Antibody mutations at a helical face of a bacterial DUF465 protein

The binder covers a helical surface of a bacterial DUF465 domain-containing protein, where leucines and a phenylalanine lie among glutamates, lysines and arginines. It is an antibody Fv with a heavy and a light chain, and residues are numbered sequentially along each chain. All structures and binding changes here are computed predictions, not measurements.

Target sequence: MEQSATASLKEHLLATNDEYRELARQHQEFEARLSELTSLSYPTEEEILEESLLKKKKLLLKDKMEAIMSRYKRQVVGK

Starting design: VH: EVQLQQSGPELVKPGASVKVSCKASGYTFTDYGMYWVKQNHGESLEWIAYIEPKDDKTFYNQKFQGKATVTLDKSSSTAFMHLNSLTSEDSAVYYCARDDHEQLFWGQGTLVTVSA VL: QAVVTQESALTTSPGETVTLTCRSSTGAVTTLNFANWVQEKPDHLFSGLIGVTTLRGPGVPARFSGSLTGDKAVLTITGAQTEDEAIYFCALEYGAHLVFGGGTKLTVL

Each design is made from the best design so far and compared with it. Residues marked heavy or light belong to the antibody.

Problem. Heavy His101, in CDR-H3, rests against target Lys56. Is predicted binding improved by heavy H101W?

Solution. It appears not; little changes, so the starting design stays. Tryptophan keeps the Lys56 contact and also reaches target Leu53. There seems to be room for a larger ring, but no clear reward.

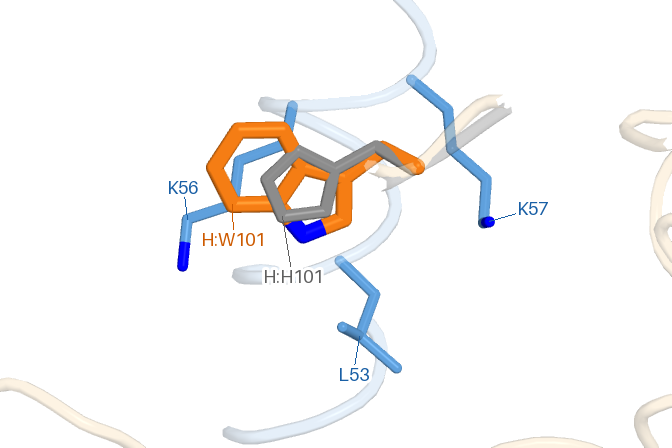
Heavy H101W beside target Leu53, Lys56 and Lys57, with the old side chain in gray, the new in orange and target residues in blue. These views use one predicted model apiece and draw its polar contacts as dashes; the description keeps to bonds found in a majority of the models.

Problem. Heavy Phe59 in CDR-H2 lies on target Glu45 and Leu49, and light Val52 in CDR-L2 on target Phe30 and Lys57. Judge the heavy F59Y + light V52A variant: does predicted binding drop?

Solution. Yes, it drops, and the pair is discarded. Tyrosine keeps the same partners, but alanine makes no lasting contact, and light Thr54 loses its hydrogen bond to target Gln26. Uncovering Phe30 is a plausible cost, though the tyrosine may share the blame.

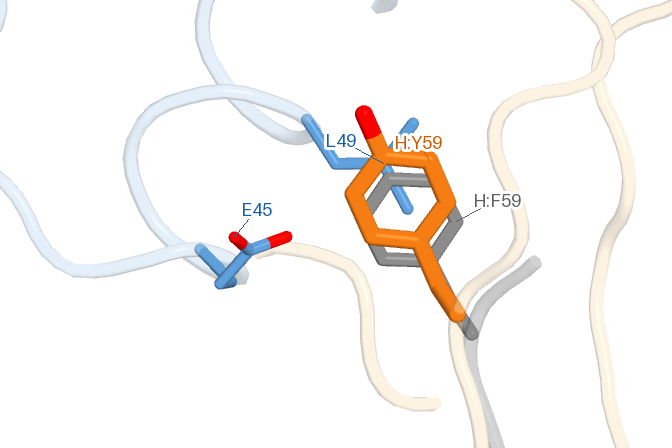
Heavy F59Y with target Glu45 and Leu49.

Problem. In CDR-L2, light Thr54 touches target Glu22 and hydrogen-bonds to Gln26, while light Leu55 meets target Leu60 and Lys64. Categorise light T54V + L55I: predicted to be affinity-enhancing, affinity-reducing or affinity-neutral?

Solution. Affinity-neutral in the model, so neither is kept. Valine has no hydroxyl and only grazes target Leu23 and Gln26, while isoleucine settles on Leu61 and Lys64. New contacts elsewhere, including a backbone hydrogen bond from heavy Asp31 to target Lys56, may offset the lost bond.

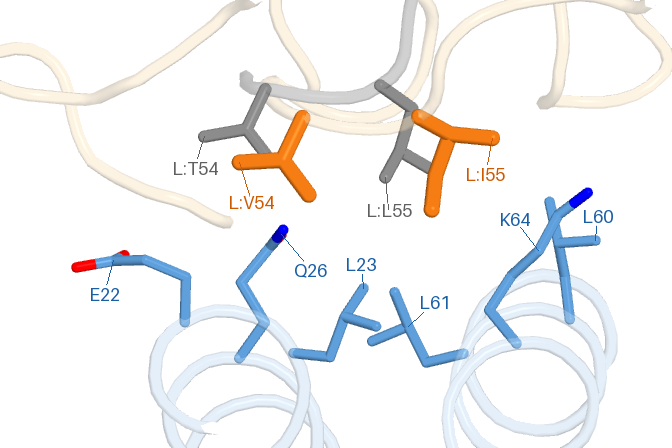
Light T54V + L55I with target Glu22, Leu23, Gln26, Leu60, Leu61 and Lys64.

Problem. Heavy Glu52, in CDR-H2, forms a salt bridge with target Lys56. If we make heavy E52R, do we lose predicted affinity?

Solution. Yes, predicted affinity falls, and Glu52 stays. Arginine hydrogen-bonds to target Ser52, but the salt bridge is gone. Placing a positive charge near Lys56 is probably unfavorable.

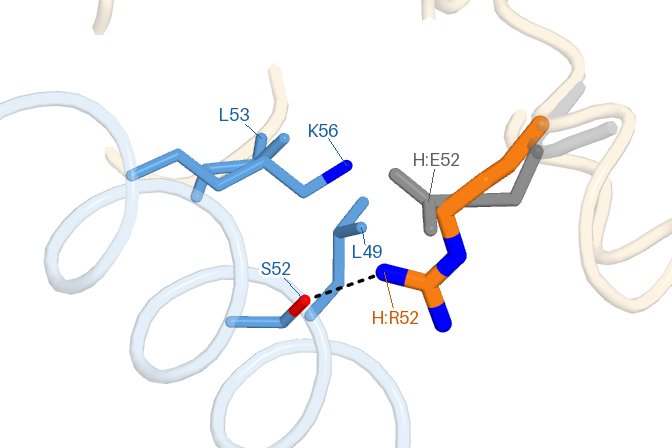
Heavy E52R with target Leu49, Ser52, Leu53 and Lys56.

Problem. Heavy Glu102 in CDR-H3 leans on target Leu60 and pairs with Lys64; light Ala96 in CDR-L3 touches target Glu46 and Leu49. If the heavy E102D + light A96S variant were made, would its modelled grip loosen?

Solution. Yes, its modelled grip would loosen, so it is set aside. Both residues keep their partners, salt bridge included, leaving the loss unexplained by contacts. A shorter acid or a hydroxyl beside Leu49 might fit less well.

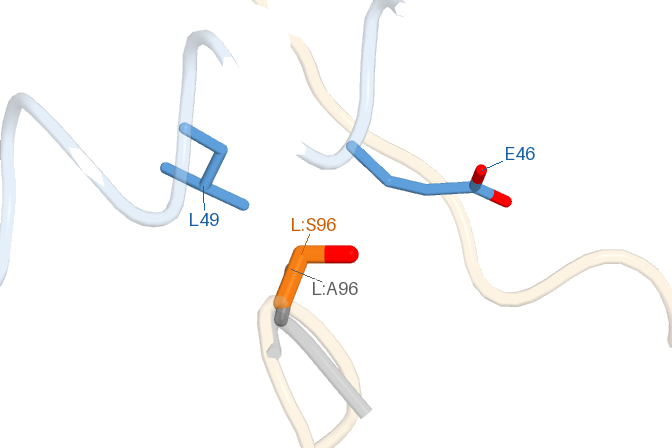
Light A96S with target Glu46 and Leu49.

Problem. Light Thr53, in CDR-L2, only brushes target Gln26. Is predicted binding improved by light T53S?

Solution. It appears not; predicted binding worsens, and threonine stays. Serine brushes Gln26 just as lightly, so the contacts offer no explanation. Threonine's methyl group may help shape the loop.

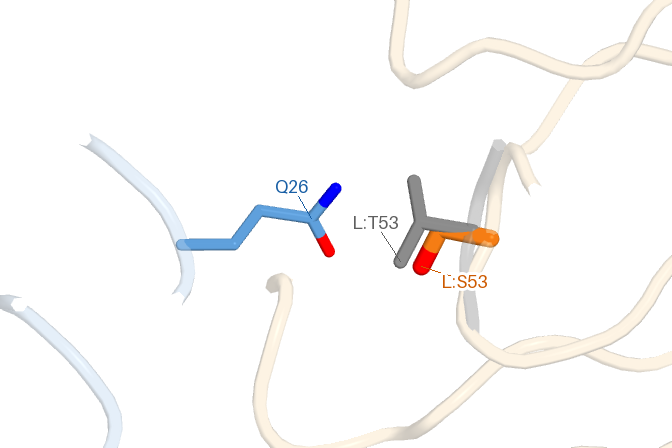
Light T53S with target Gln26.

Problem. Heavy Tyr50 in CDR-H2 sits against target Leu49, and light Thr54 contacts target Glu22 and Gln26. Judge the heavy Y50V + light T54N variant: does predicted binding drop?

Solution. Yes, it drops, and neither mutation is kept. Valine hardly reaches Leu49, while asparagine preserves the Gln26 hydrogen bond but leaves Glu22. Several other contacts also slip. Thinner packing is a likely cause, though the two effects cannot be separated.

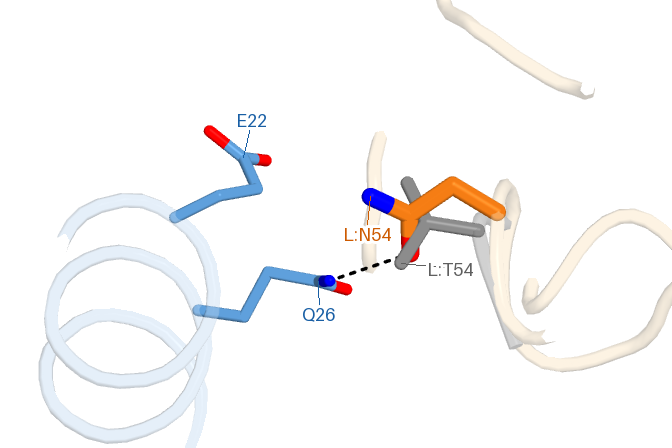
Light T54N with target Glu22 and Gln26.

Problem. Light Thr31 in CDR-L1 touches target Gln26 and hydrogen-bonds to Glu29; light Gly95 in CDR-L3 just skims target Glu50. Categorise the predicted effect of light T31K + G95Y: enhancing, reducing or neutral?

Solution. Strongly affinity-reducing in the prediction, so the pair is rejected. The model cannot place the antibody reliably, and no new contacts can be described. Lysine might repel target Arg25, or tyrosine might crowd a loop that needs glycine, but both are conjecture.

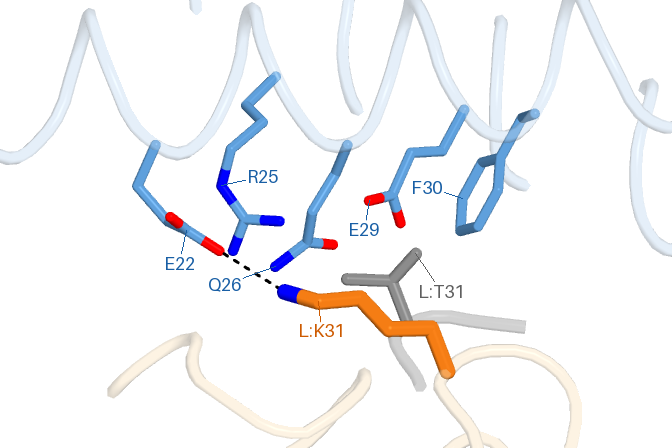
Light T31K with target Glu22, Arg25, Gln26, Glu29 and Phe30.

Problem. Heavy Phe59 covers target Glu45 and Leu49, and light Leu55 lies along target Leu60 and Lys64. If we make heavy F59L + light L55S, do we lose predicted affinity?

Solution. Yes, predicted affinity falls, and the starting design remains. Heavy Leu59 touches Glu46 and Leu49. Serine hydrogen-bonds to Lys64 but abandons Leu60, and an exposed hydrogen bond may be poor compensation for nonpolar packing. Either mutation could contribute.

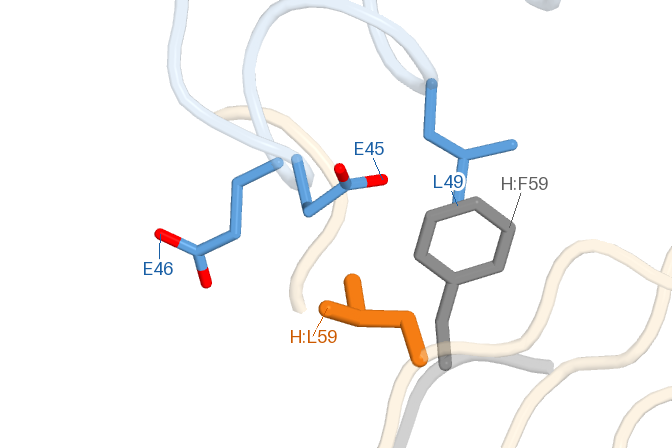
Heavy F59L with target Glu45, Glu46 and Leu49.

Problem. Heavy Gln103, in CDR-H3, has no persistent contact with the target. If the heavy Q103R variant were made, would its modelled grip loosen?

Solution. No, its modelled grip stays about the same, and the mutation is not adopted. Arginine finds no partner either, which probably explains why its charge matters so little.

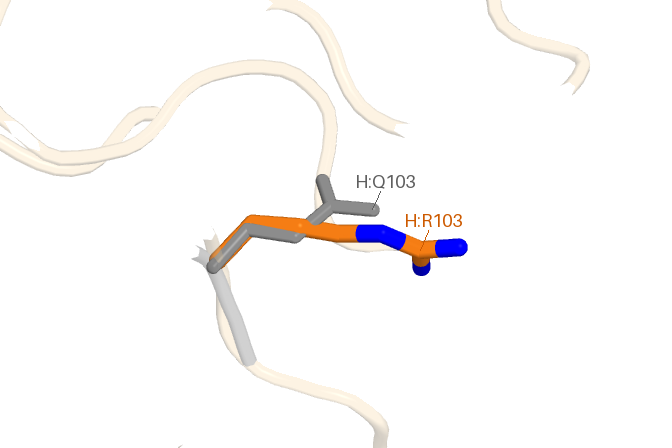
Heavy Q103R, with no target residue near enough to draw.

Problem. Light Phe34 in CDR-L1 nestles against target Phe30, Leu54 and Lys57, while light Tyr94 in CDR-L3 makes no regular target contact. Is predicted binding improved by light F34M + Y94L?

Solution. It appears not; the prediction hardly moves, and neither is kept. Methionine meets the same target residues, and leucine stays off the target. A few contacts appear on the heavy chain without clear benefit. Position 34 apparently need not be aromatic.

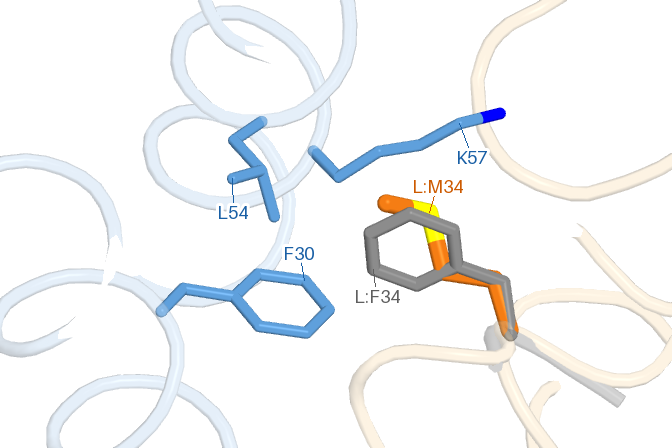
Light F34M with target Phe30, Leu54 and Lys57.

Problem. Light Thr31 engages target Gln26 and Glu29, and its neighbor Leu32 rests on target Phe30 and Arg33. Judge the light T31D + L32F variant: does predicted binding drop?

Solution. No, it holds steady, leaving the best design so far unchanged. Aspartate forms a salt bridge with target Arg25 but sits near the like charges of Glu22 and Glu29. Phenylalanine adds contact with Glu29, while light His97 loses its hydrogen bond to target Glu46. Gains and losses plausibly cancel.

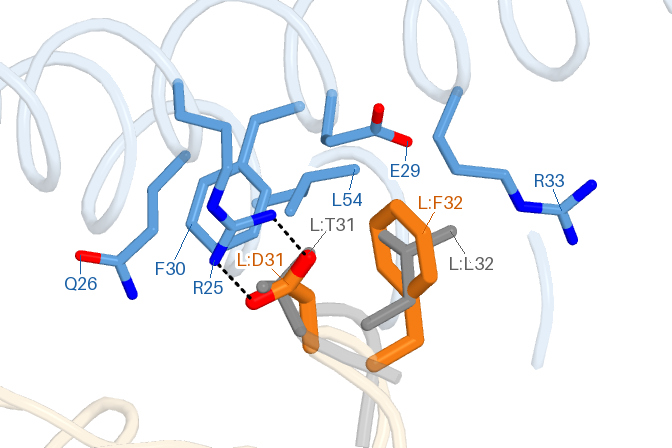
Light T31D + L32F with target Arg25, Gln26, Glu29, Phe30, Arg33 and Leu54.

Problem. Heavy Tyr50 has target Leu49 as its partner. Categorise the predicted effect of heavy Y50R: enhancing, reducing or neutral?

Solution. Affinity-enhancing in the model, and this becomes the best design so far. Arginine lies against target Leu53. Heavy Glu52 gives up its Lys56 salt bridge to touch Leu49, heavy Phe59 adds target Glu46, and heavy His101 gains a backbone hydrogen bond to target Lys57. The long side chain may let the interface settle better. Its charge could also suit the acidic surroundings, although it forms no salt bridge with the target.

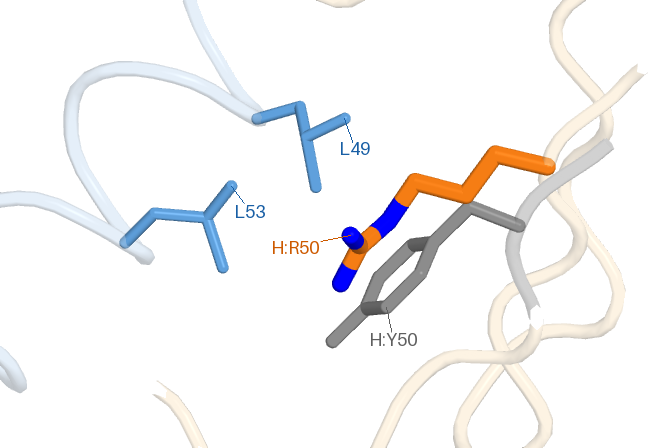
Heavy Y50R with target Leu49 and Leu53.

Problem. With heavy Arg50 in place, heavy Phe59 spans target Glu45, Glu46 and Leu49, and light Ala96 touches Glu46. If we make heavy F59H + light A96Y, do we lose predicted affinity?

Solution. Yes, predicted affinity falls sharply, and the pair is dropped. Histidine retains only Leu49. Tyrosine contacts Leu49 and hydrogen-bonds to Glu46, but light His97 loses its own bond to that glutamate, and heavy Lys57 leaves target Glu45. A bulky residue at 96, a more polar ring at 59, or both may disturb this shared patch.

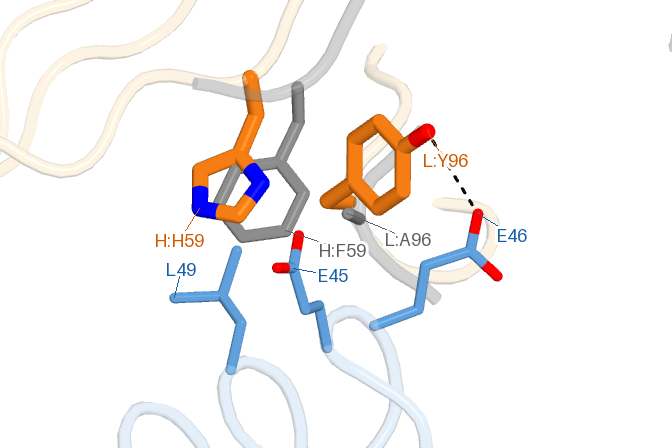
Heavy F59H + light A96Y with target Glu45, Glu46 and Leu49.

Problem. Heavy Phe59 sits on that same patch, and light Leu55 now touches target Leu61 and Lys64. If the heavy F59Y + light L55F variant were made, would its modelled grip loosen?

Solution. Yes, its modelled grip would loosen, so neither is kept. Both residues retain their partners, and the lost backbone bond between heavy His101 and target Lys57 explains little alone. Both designs carrying F59Y fare worse, casting suspicion on its hydroxyl, but each includes another mutation.

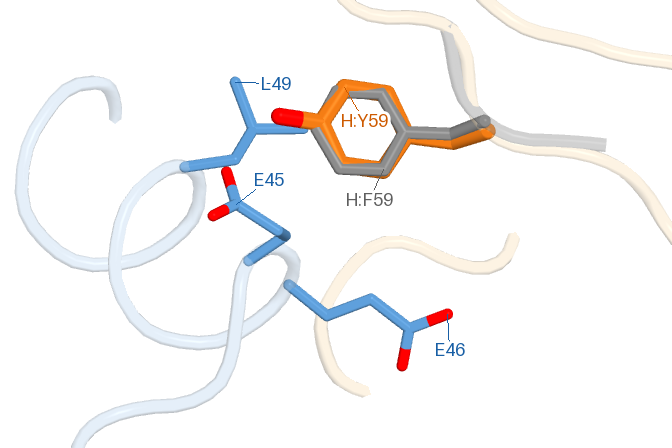
Heavy F59Y with target Glu45, Glu46 and Leu49.

Problem. Light Phe34 contacts target Phe30, Leu54 and Lys57, and light Ala96 contacts target Glu46. Is predicted binding improved by light F34V + A96V?

Solution. It appears so, and both join heavy Y50R in the best design so far. Light Val34 keeps Phe30 and Lys57 but releases Leu54, while light Val96 reaches Glu46, Leu49 and Glu50. Light Thr31 gains a hydrogen bond to target Arg25 and packing against Glu29 and Phe30. Valine may fill the space at 96 while the smaller residue at 34 lets CDR-L1 settle closer; neither can be credited alone.

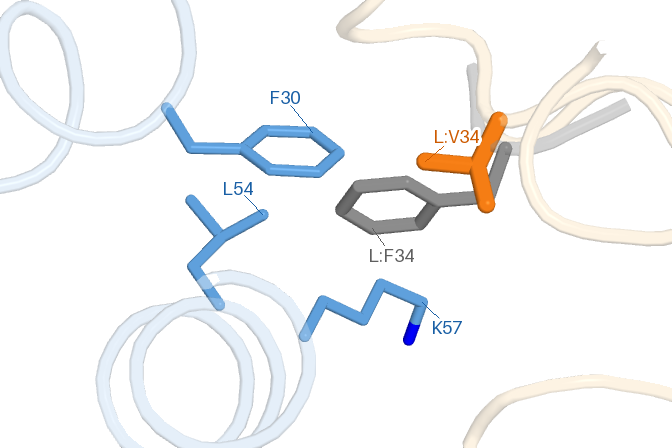
Light F34V with target Phe30, Leu54 and Lys57.

Problem. Light Thr31 now hydrogen-bonds to target Arg25 and Glu29 and touches Gln26 and Phe30; light Val34 meets target Phe30 and Lys57. Judge the light T31Y + V34W variant: does predicted binding drop?

Solution. No, it holds steady, and the pair is not adopted. Tyrosine lies along Glu22, Arg25, Gln26 and Glu29, trading threonine's hydrogen bonds for one to Glu22. Tryptophan adds target Leu53 and Leu54. The broader packing may simply balance the lost bonds.

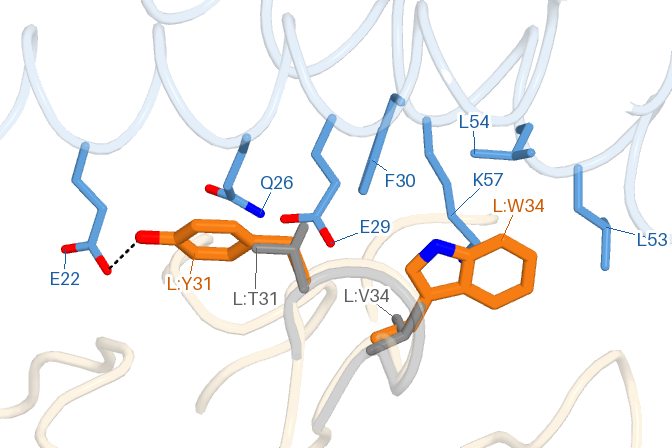
Light T31Y + V34W with target Glu22, Gln26, Glu29, Phe30, Leu53, Leu54 and Lys57.

Problem. Heavy Phe59 covers target Glu45, Glu46 and Leu49, and light Leu32 touches target Phe30 and Arg33. Categorise the predicted effect of heavy F59L + light L32I: enhancing, reducing or neutral?

Solution. Affinity-neutral in the model, so neither is kept. Isoleucine holds the same partners, while heavy Leu59 touches only Glu46. Tolerance of leucine here suggests that light L55S drove the earlier loss with F59L, although the surrounding design has changed.

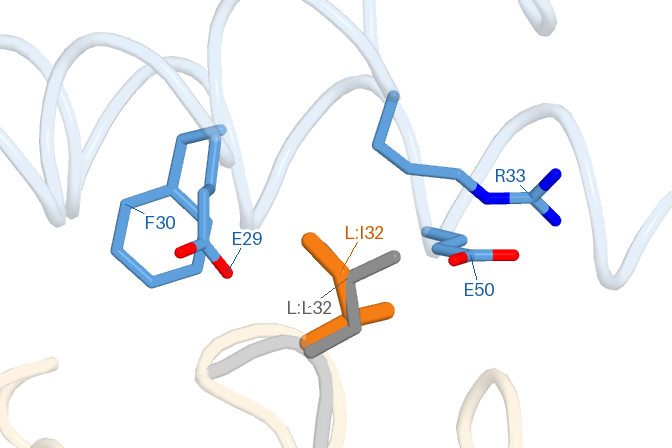
Light L32I with target Glu29, Phe30, Arg33 and Glu50.

The best design overall is heavy Y50R + light F34V + light A96V. It has a confidently modelled interface and is predicted to bind far better than the starting design.

Final design: VH: EVQLQQSGPELVKPGASVKVSCKASGYTFTDYGMYWVKQNHGESLEWIARIEPKDDKTFYNQKFQGKATVTLDKSSSTAFMHLNSLTSEDSAVYYCARDDHEQLFWGQGTLVTVSA VL: QAVVTQESALTTSPGETVTLTCRSSTGAVTTLNVANWVQEKPDHLFSGLIGVTTLRGPGVPARFSGSLTGDKAVLTITGAQTEDEAIYFCALEYGVHLVFGGGTKLTVL

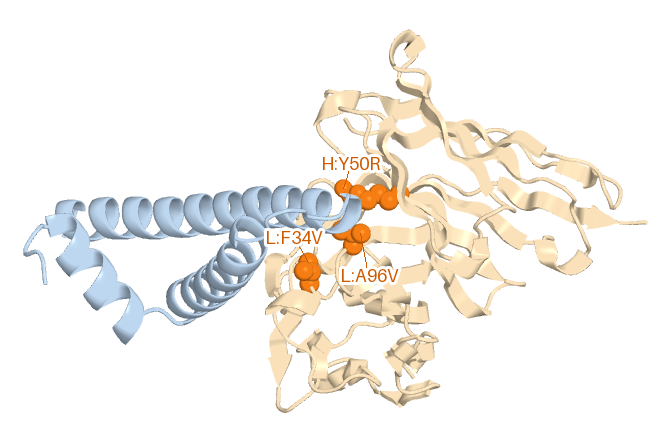
The whole final complex, with the target in pale blue, the binder in pale orange and side chains that differ from the start as orange spheres.

Against this target, the predictions favor nonpolar cover of Phe30 by light positions 32, 34 and 52. Position 34 accepts several sizes, with valine in the best design. Around target Glu45 to Leu53, they favor arginine at heavy 50, a nonpolar residue such as phenylalanine at heavy 59, and a compact valine at light 96. Near target Leu60 and Lys64, they favor leucine or isoleucine at light 55 and glutamate at heavy 102.

Polar contacts complete the modelled interface: light Thr31 with target Arg25 and Glu29, light Thr54 with target Gln26, light His97 with target Glu46, and heavy Lys57 with target Glu45.

The predictions argue against arginine at heavy 52 and serine at light 53. Evidence from paired mutations also cautions against shrinking heavy 50 or light 52, serine or phenylalanine at light 55, polar rings at heavy 59, serine or tyrosine at light 96, and especially light T31K + G95Y. Extra contact from a larger ring does not by itself promise better predicted binding.